The target is the OCT domain of the GTPase Obg from Thermobifida fusca.

Target sequence: PREIGEIPFQVIPLGNNVFRVIGDKPTRWVRQTDFSNDEAVGYLADRLNRLGIEEALAEAGATAGAEVHIGDEDNPVVFDWDP

Starting nanobody, numbered sequentially along the chain: QVQLVETGGGLVQPGGSLRLSCTASGFIVRNSWMYWVRQAPGKGLEWLSEISSYDGTTSYADSVKGRFTISRDNAKNTLYLQMNSLQPDDTAVYFCAKARWILGGGGRIEFYWGQGTQVTVSS

The two are predicted to dock like this:
């Protein structure tokens, strides 16, 4: 599910199955996540999915193995997408 | 495709030093959360050191703190483990590992592993 009334993020294709996610919530959530903690990473992934990030990646043309950049523009966290 | 190749292992006397290298292909080391892990004969895995892609913070297991140093050379896409003051108990196969953050399927962390390099410390 996603929030009613607004789209809180944008997916920008960068070519070669690479995508950038822009938005206050995804950026904040990545900043707050302890990436050394498995439970925290799972929680982040669940929150991103419920926000609609995976649906938006598919709509933007992403395929399995897509490289997804989220967070600060100078130092994003890089994920692999395995739908 | 992701590959990790460890080199630099060998036979060394107690008190000696070695520098292990992990050459990466298929991904950028600077953008990756990287680890050194070892397995002594008949023992489980011991996670020795990590370096964060996010801020470059390093951490070490108590067993090697002060003797081992993790570092990277981004121009060469290579991770290093400098090992000083080696003792017989450091004898093990040493692996580098890369964390992989997975979106999809509820999210998960996976690791890519190298083949390992043998370090033997004997008097």
């Amino acid at each position: 599910p996603r929030e009613i009334g607004e789209i809180p993020f944008q997916v920008i294709p960068l070519g070669n199955n690479v995508f950038r996610v822009i938005g206050d919530k995804p950026t904040r959530w990545v900043r707050q996540t302890d990436f050394s903690n498995d439970e925290a990473v799972g929680y982040l992934a669940d929150r991103l999915n419920r926000l609609g990030i995976e649906e938006a990646l598919a709509e933007a043309g992403a395929t399995a193995g897509a490289e997804v950049h989220i967070g600060d523009e100078d130092n994003p966290v890089v994920f692999d997408w395995d739908p | 495709q992701v590959q990790l190749v460890e080199t630099g292992g060998g036979l060394v006397q107690p008190g000696g030093s070695l520098r292990l290298s992990c050459t990466a292909s298929g991904f950028i080391v600077r953008n990756s959360w990287m680890y050194w892990v070892r397995q002594a004969p008949g023992k489980g895995l011991e996670w020795l050191s990590e370096i964060s892609s996010y801020d470059g913070t390093t951490s070490y297991a108590d067993s090697v703190k002060g003797r081992f140093t993790i570092s990277r050379d981004n121009a060469k896409n290579t991770l290093y483990l400098q090992m000083n003051s080696l003792q017989p108990d450091d004898t093990a196969v040493y692996f580098c590992a890369k964390a992989r953050w997975i979106l999809g399927g509820g999210g998960r962390i996976e690791f890519y592993w190298g083949q390992g390099t043998q370090v033997t410390v004997s008097s």

All structures and binding effects here are computed predictions, not experimental measurements.

Q: In the binder's CDR3, R100 forms a salt bridge with target D80, and I109 rests against target D38 and V41. With R100E and I109W, is binding tightened or loosened?

A: Greatly loosened, by prediction, and no reliable pose emerges. Glutamate may repel D80 and tryptophan may be too bulky, but their effects cannot be separated.

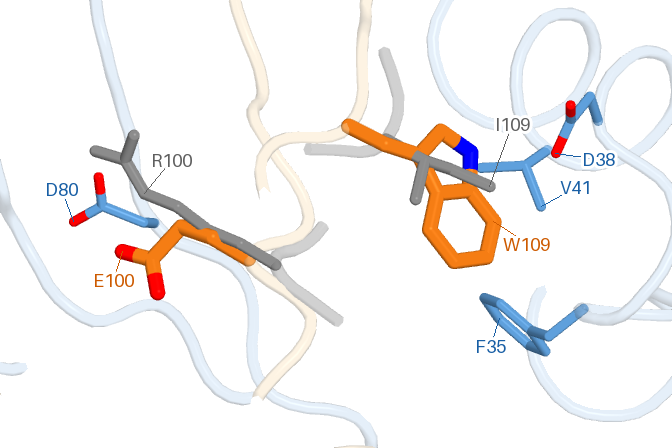
R100E and I109W near target F35, D38, V41 and D80, with old side chains gray, new ones orange and target residues blue. Dashes in these pictures mark polar contacts in a single prediction; the text follows the consensus of the predictions, so the two can differ.

Q: Binder D55, in CDR2, grazes target N75, while R100 pairs with target D80. Is it true that D55S with R100P would impair recognition?

A: True, predicted recognition is badly impaired, and the binder cannot be placed with confidence. Proline cannot keep the salt bridge and may distort the loop, though D55S could contribute.

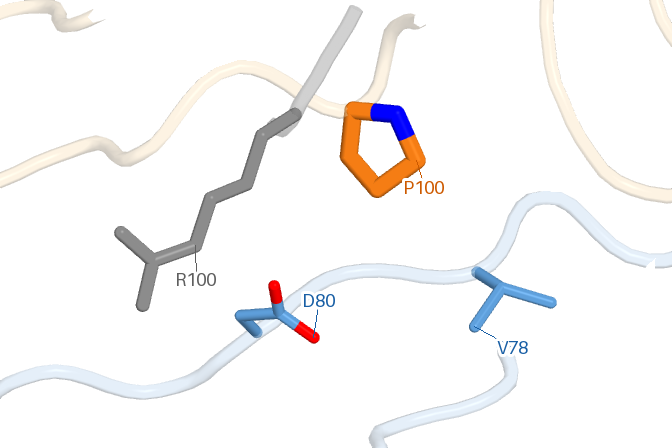
R100P, laid onto the incumbent's pose, near target V78 and D80.

Q: Binder G107, in CDR3, lies just within reach of A45 on a target helix. How would you characterise the effect of G107N?

A: Unfavourable: predicted binding suffers. There is no dependable pose to explain why, but the loop may need glycine's small size or flexibility.

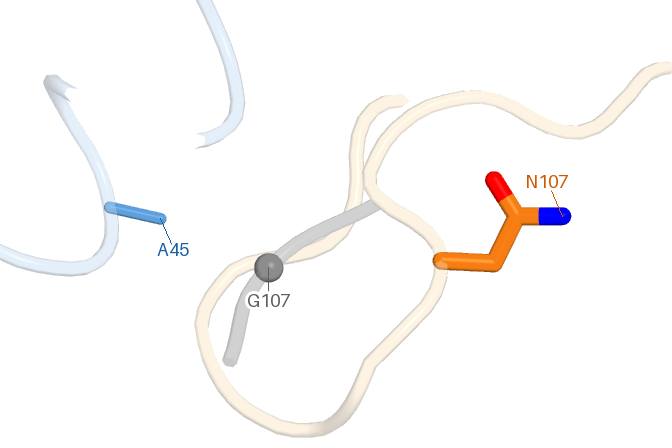
G107N, laid onto the incumbent's pose, beside target A45.

Q: In CDR3, G104 brushes target E54, W81 and D82, and Y112 brushes target D80. Are G104S and Y112E likely to reinforce the interaction?

A: No, it is predicted to stay much as it is. S104 hydrogen-bonds to the target's D82 backbone, while E112 finds no steady partner. Binder L103 loses its packing on target A45 and its backbone bond to D82, so gains and losses may cancel.

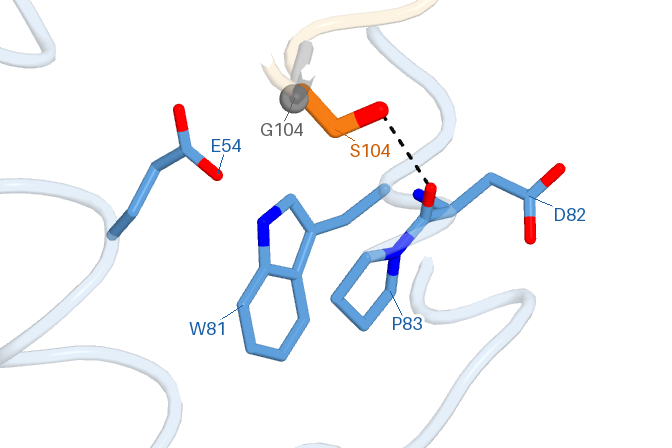
G104S among target E54, W81, D82 and P83.

Q: In CDR3, I102 skims target A45, D80 and D82. Its neighbour L103 nestles against target A45, V68, F79 and W81 and makes backbone hydrogen bonds with D80 and D82. Would a candidate with I102H and L103Y bind less well than the incumbent, still the starting design?

A: Yes, far less well in the model, with no trustworthy pose. Tyrosine may overfill leucine's hydrophobic site, although histidine could share the blame.

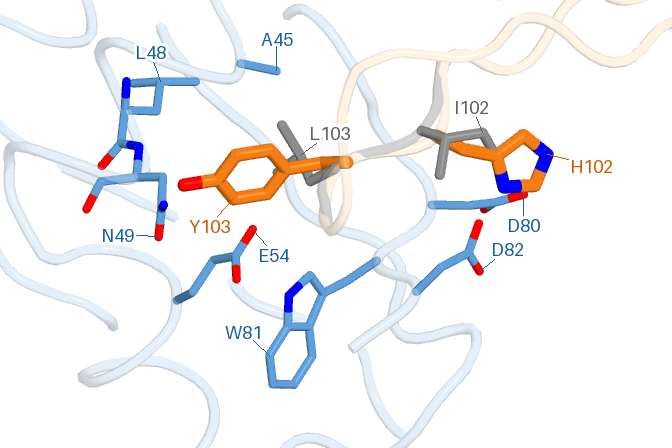
I102H and L103Y near target A45, L48, W81 and D82.

Q: Binder W101, in CDR3, lies against target F35, V41, V77 and F79, its backbone bonded to that of D80. With W101L, is binding tightened or loosened?

A: Tightened, by the look of the prediction, and this candidate becomes the incumbent. Leucine keeps F35, F79 and the backbone bond, and binder I109 gains a backbone hydrogen bond to target D38. A smaller hydrophobic side chain may let the loop settle better, despite touching less.

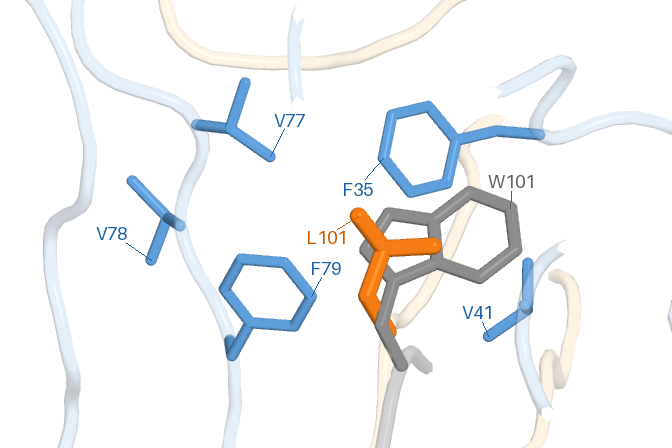
W101L among target F35, V41, V77, V78 and F79.

Q: Binder I102 now skims target D80 and D82, and G106, in the same loop, grazes target G42 and A45. I102V with G106A would impair recognition: true?

A: True, and severely, the model predicts. No convincing pose remains. Both substitutions are small, but an added methyl could crowd the target helix, or valine could support the loop less well.

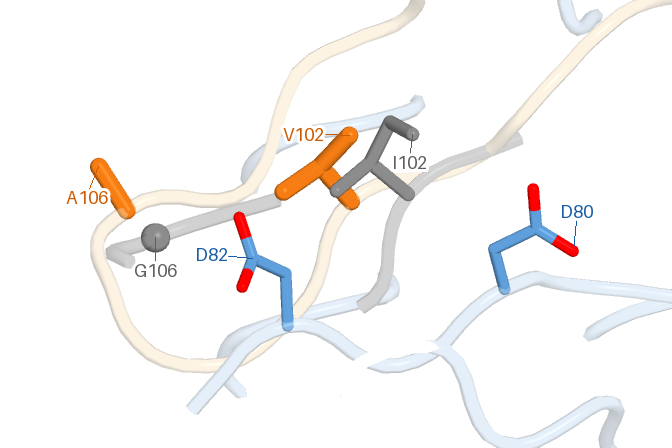
I102V and G106A with target D80 and D82.

Q: Binder A99, early in CDR3, has no lasting contact with the target. What is the effect of A99E on binding?

A: Favourable: predicted binding improves, and A99E is carried forward. The longer side chain reaches target F35, so added packing is a plausible reason.

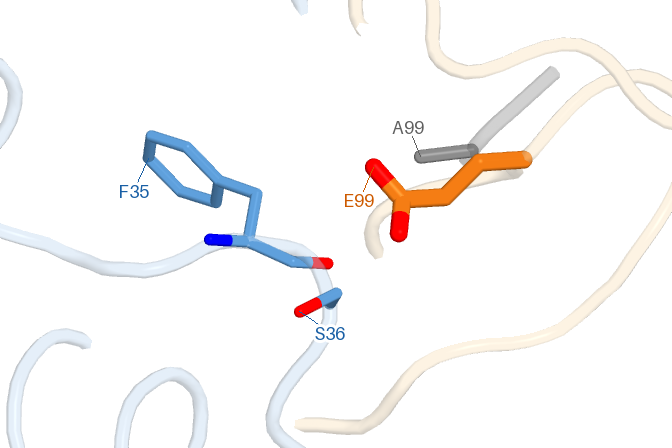
A99E beside target F35 and S36.

Q: Binder Y54, in CDR2, lightly touches target N75, and L101 sits against target F35 and F79. Is the interaction likely to be reinforced by Y54E and L101Q?

A: No, it is predicted to be badly undermined, leaving the pose uncertain. Polar glutamine probably suits the two phenylalanines poorly, and glutamate adds charge near an acidic target loop. Either could be responsible.

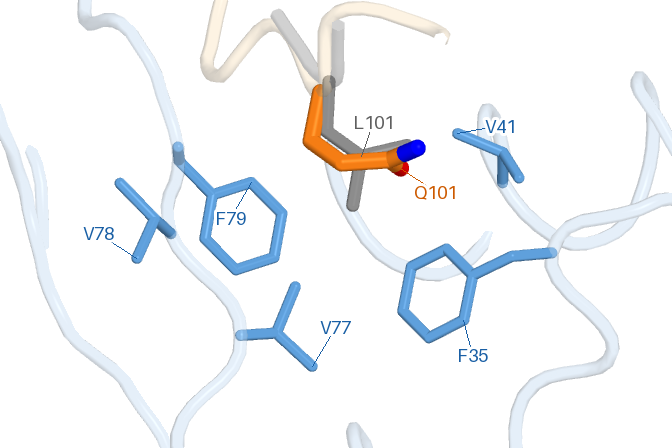
L101Q among target F35, V41, V77, V78 and F79.

Q: Binder G105, in CDR3, makes glancing contact with target D82. Would the G105A candidate bind less well than the incumbent?

A: No, about as well by prediction, and the incumbent stays. Alanine meets D82 just as lightly, so its methyl seems to be tolerated without adding anything.

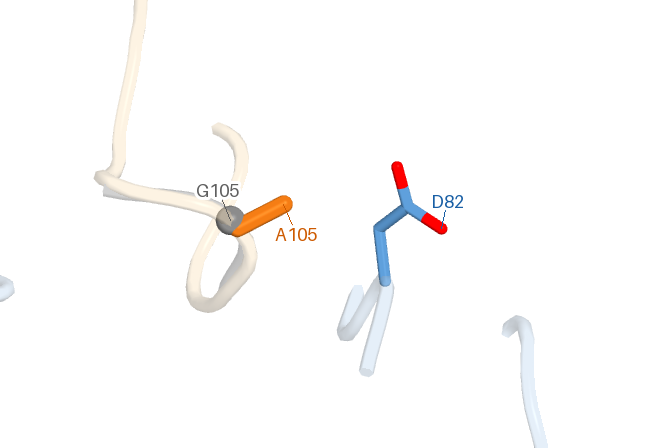
G105A beside target D82.

Q: In the incumbent, binder Y112 hydrogen-bonds to target D80. Does Y112R tighten or loosen binding?

A: It loosens it, in the model. Arginine holds no steady contact, so the lost hydrogen bond is the likely cost. A positive charge near an aspartate does not guarantee a salt bridge.

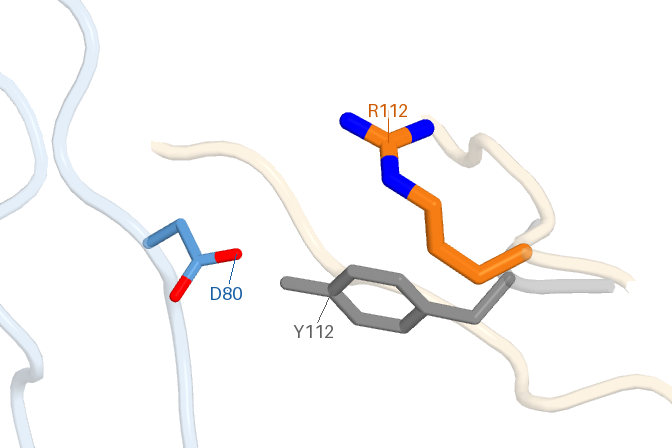
Y112R near target D80.

Q: Binder R108, in CDR3, makes a salt bridge with target D82. Is it true that R108M would impair recognition?

A: True, recognition is expected to suffer. Methionine only brushes target V41, which apparently cannot repay the lost charge pairing.

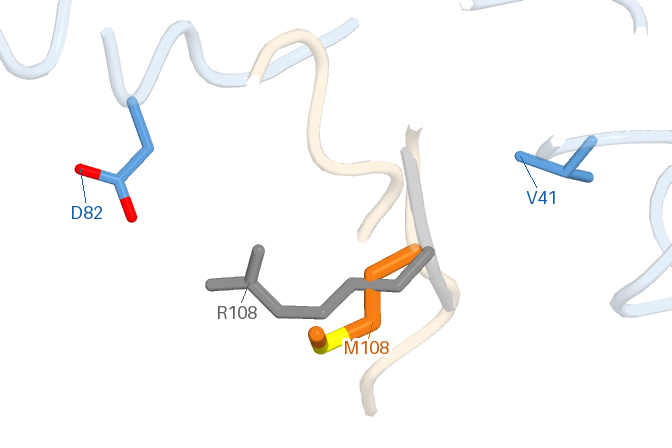
R108M with target V41 and D82.

Q: Binder L101 contacts target F35 and F79, and Y112 bonds to target D80. How would you characterise L101F together with Y112R?

A: Strongly unfavourable for predicted binding, with no reliable pose. Y112R alone costs less, which suggests that the rigid phenylalanine ring adds a problem of fit.

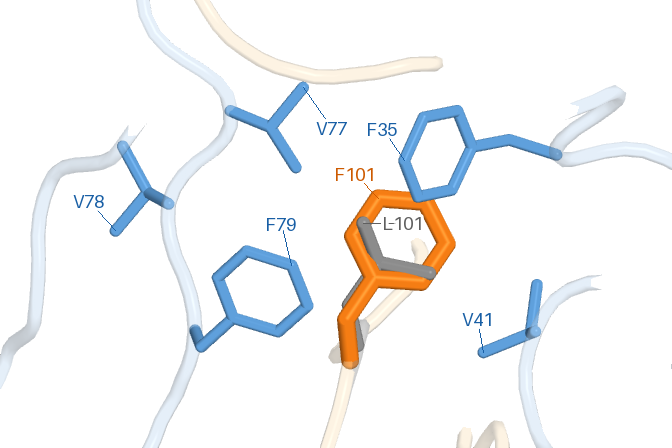
L101F among target F35, V41, V77, V78 and F79.

Q: Binder N31, in CDR1, leans on target N75 and hydrogen-bonds to it, while binder Y54 merely grazes it. Are N31Y and Y54N likely to reinforce the interaction?

A: No, the model leaves it about as is, and neither is kept. Y31 rests against N75 without the hydrogen bond, which N54 now supplies, so the exchange may be an even one.

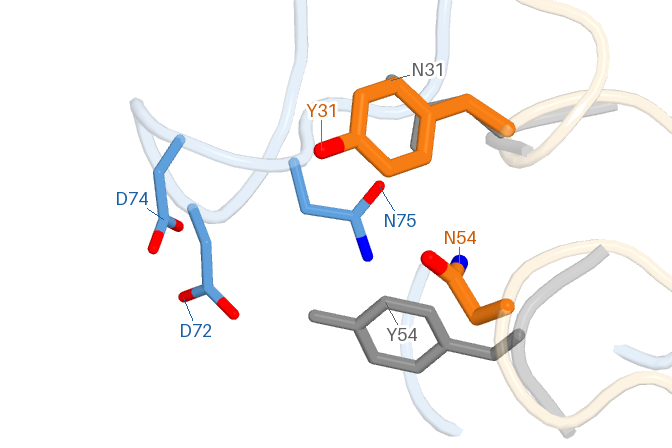
N31Y and Y54N near target D72, D74 and N75.

Q: Binder N31 bonds to target N75, and R100 pairs with target D80. Would a candidate carrying N31H and R100H bind less well than the incumbent?

A: Yes, less well, by prediction. H31 bonds to target E67 instead, and H100 holds D80 by a hydrogen bond without the salt bridge. Binder Y54 gains target P76, but E99 and I109 lose their packing on target F35 and D38, respectively. Both the lost charge and the rearrangement may matter.

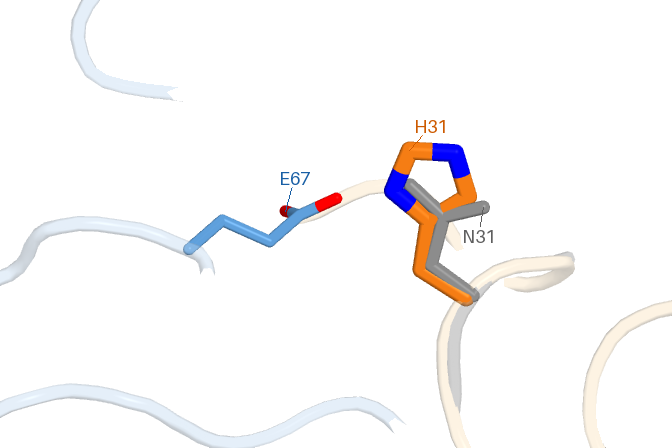
N31H beside target E67, with the old binder laid onto the new pose.

Q: Binder D55 now has no steady partner, while L101 lies against target F35 and F79. With D55G and L101W, is binding tightened or loosened?

A: Sharply loosened in the prediction, and no pose is convincing. Tryptophan is already less favoured than leucine here, yet the starting design accommodates it, so D55G or the presence of binder E99 may deepen the loss.

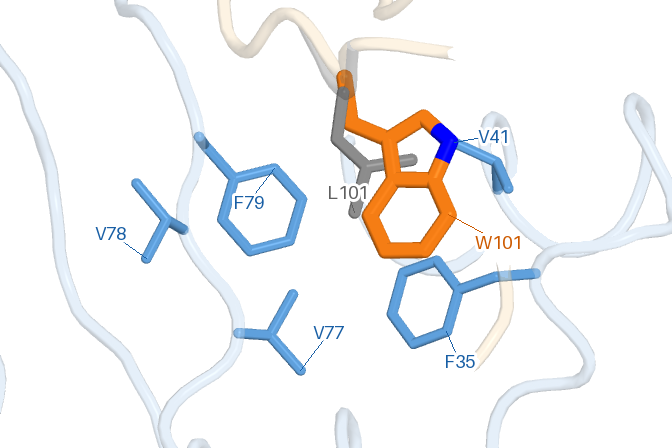
L101W among target F35, V41, V77, V78 and F79.

Q: In CDR2, S53 makes no lasting contact and Y54 only skims target N75. What is the effect of S53R with Y54N?

A: Favourable: modelled binding improves, and both join the incumbent. R53 hydrogen-bonds to the backbone of target N75 and P76 and lies against V77, while binder N54 bonds to N75. Arginine's reach probably helps, though neither substitution is tested alone.

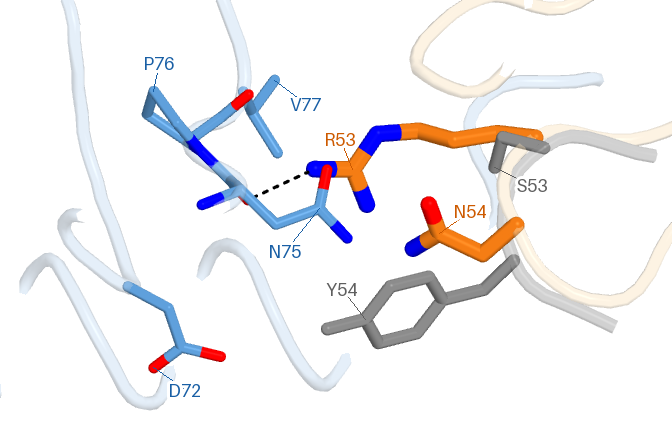
S53R and Y54N with target D72, N75, P76 and V77.

Q: In CDR1, R30 brushes target N75 and N31 hydrogen-bonds to it. Is the interaction likely to be reinforced by R30Y and N31W?

A: Yes, reinforced by prediction, and both are kept. W31 spreads over target H69, D74, N75, P76 and V78 and hydrogen-bonds to the D74 backbone, while binder N54 gains packing on N75. This seems to outweigh binder W33 and E99 losing their packing on target S36 and F35, respectively. Y30 has no steady contact, though it could help indirectly.

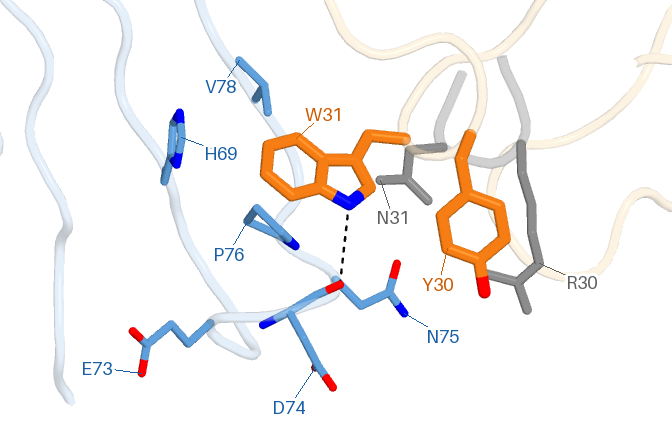
R30Y and N31W with target H69, D74, N75, P76 and V78.

Q: Binder I109 fits against target S36, D38 and V41, with a backbone hydrogen bond to D38. Would the I109F candidate bind less well than the incumbent?

A: Yes, far less well, the model predicts. Phenylalanine keeps those neighbours and adds target N37, but the hydrogen bond disappears, and binder W31 loses its hold on target D74. The larger ring may shift the whole binder.

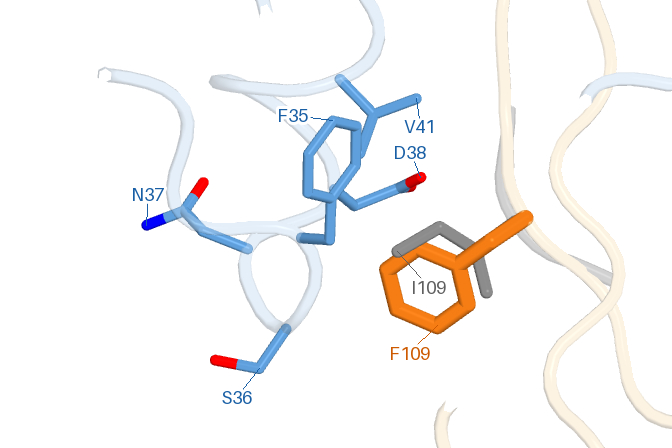
I109F among target F35, S36, N37, D38 and V41.

The best design overall carries R30Y, N31W, S53R, Y54N, A99E and W101L, and is predicted to bind far better than the start.

Its sequence: QVQLVETGGGLVQPGGSLRLSCTASGFIVYWSWMYWVRQAPGKGLEWLSEISRNDGTTSYADSVKGRFTISRDNAKNTLYLQMNSLQPDDTAVYFCAKERLILGGGGRIEFYWGQGTQVTVSS

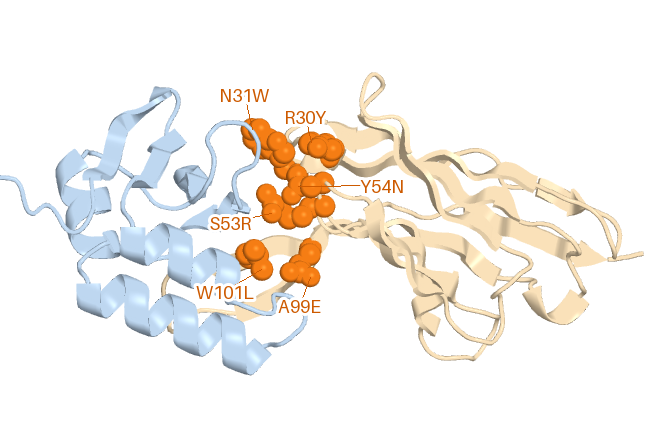
The final complex, with the target pale blue, the binder pale orange and side chains that differ from the start as orange spheres.

The predictions favour a binder whose CDR3 pairs its backbone with target D80 and D82. Leucines at binder positions 101 and 103 cover the hydrophobic surface around target F35, F79 and W81, and isoleucine at 109 fits against target D38 and V41. Binder R100 and R108 supply salt bridges to target D80 and D82, and Y112 adds a hydrogen bond. Glutamate is favoured over alanine at 99, though its contact does not persist. The target loop around N75 suits a broad aromatic at binder position 31, with arginine at 53 and asparagine at 54 for hydrogen bonds.

The same predictions argue against aromatic bulk at binder positions 101 and 109, asparagine in place of G107, and giving up the bonds to the target's D80 and D82. On the weaker evidence of paired substitutions, they also discourage replacing R100, making 101 polar, or disturbing I102, L103 and G106.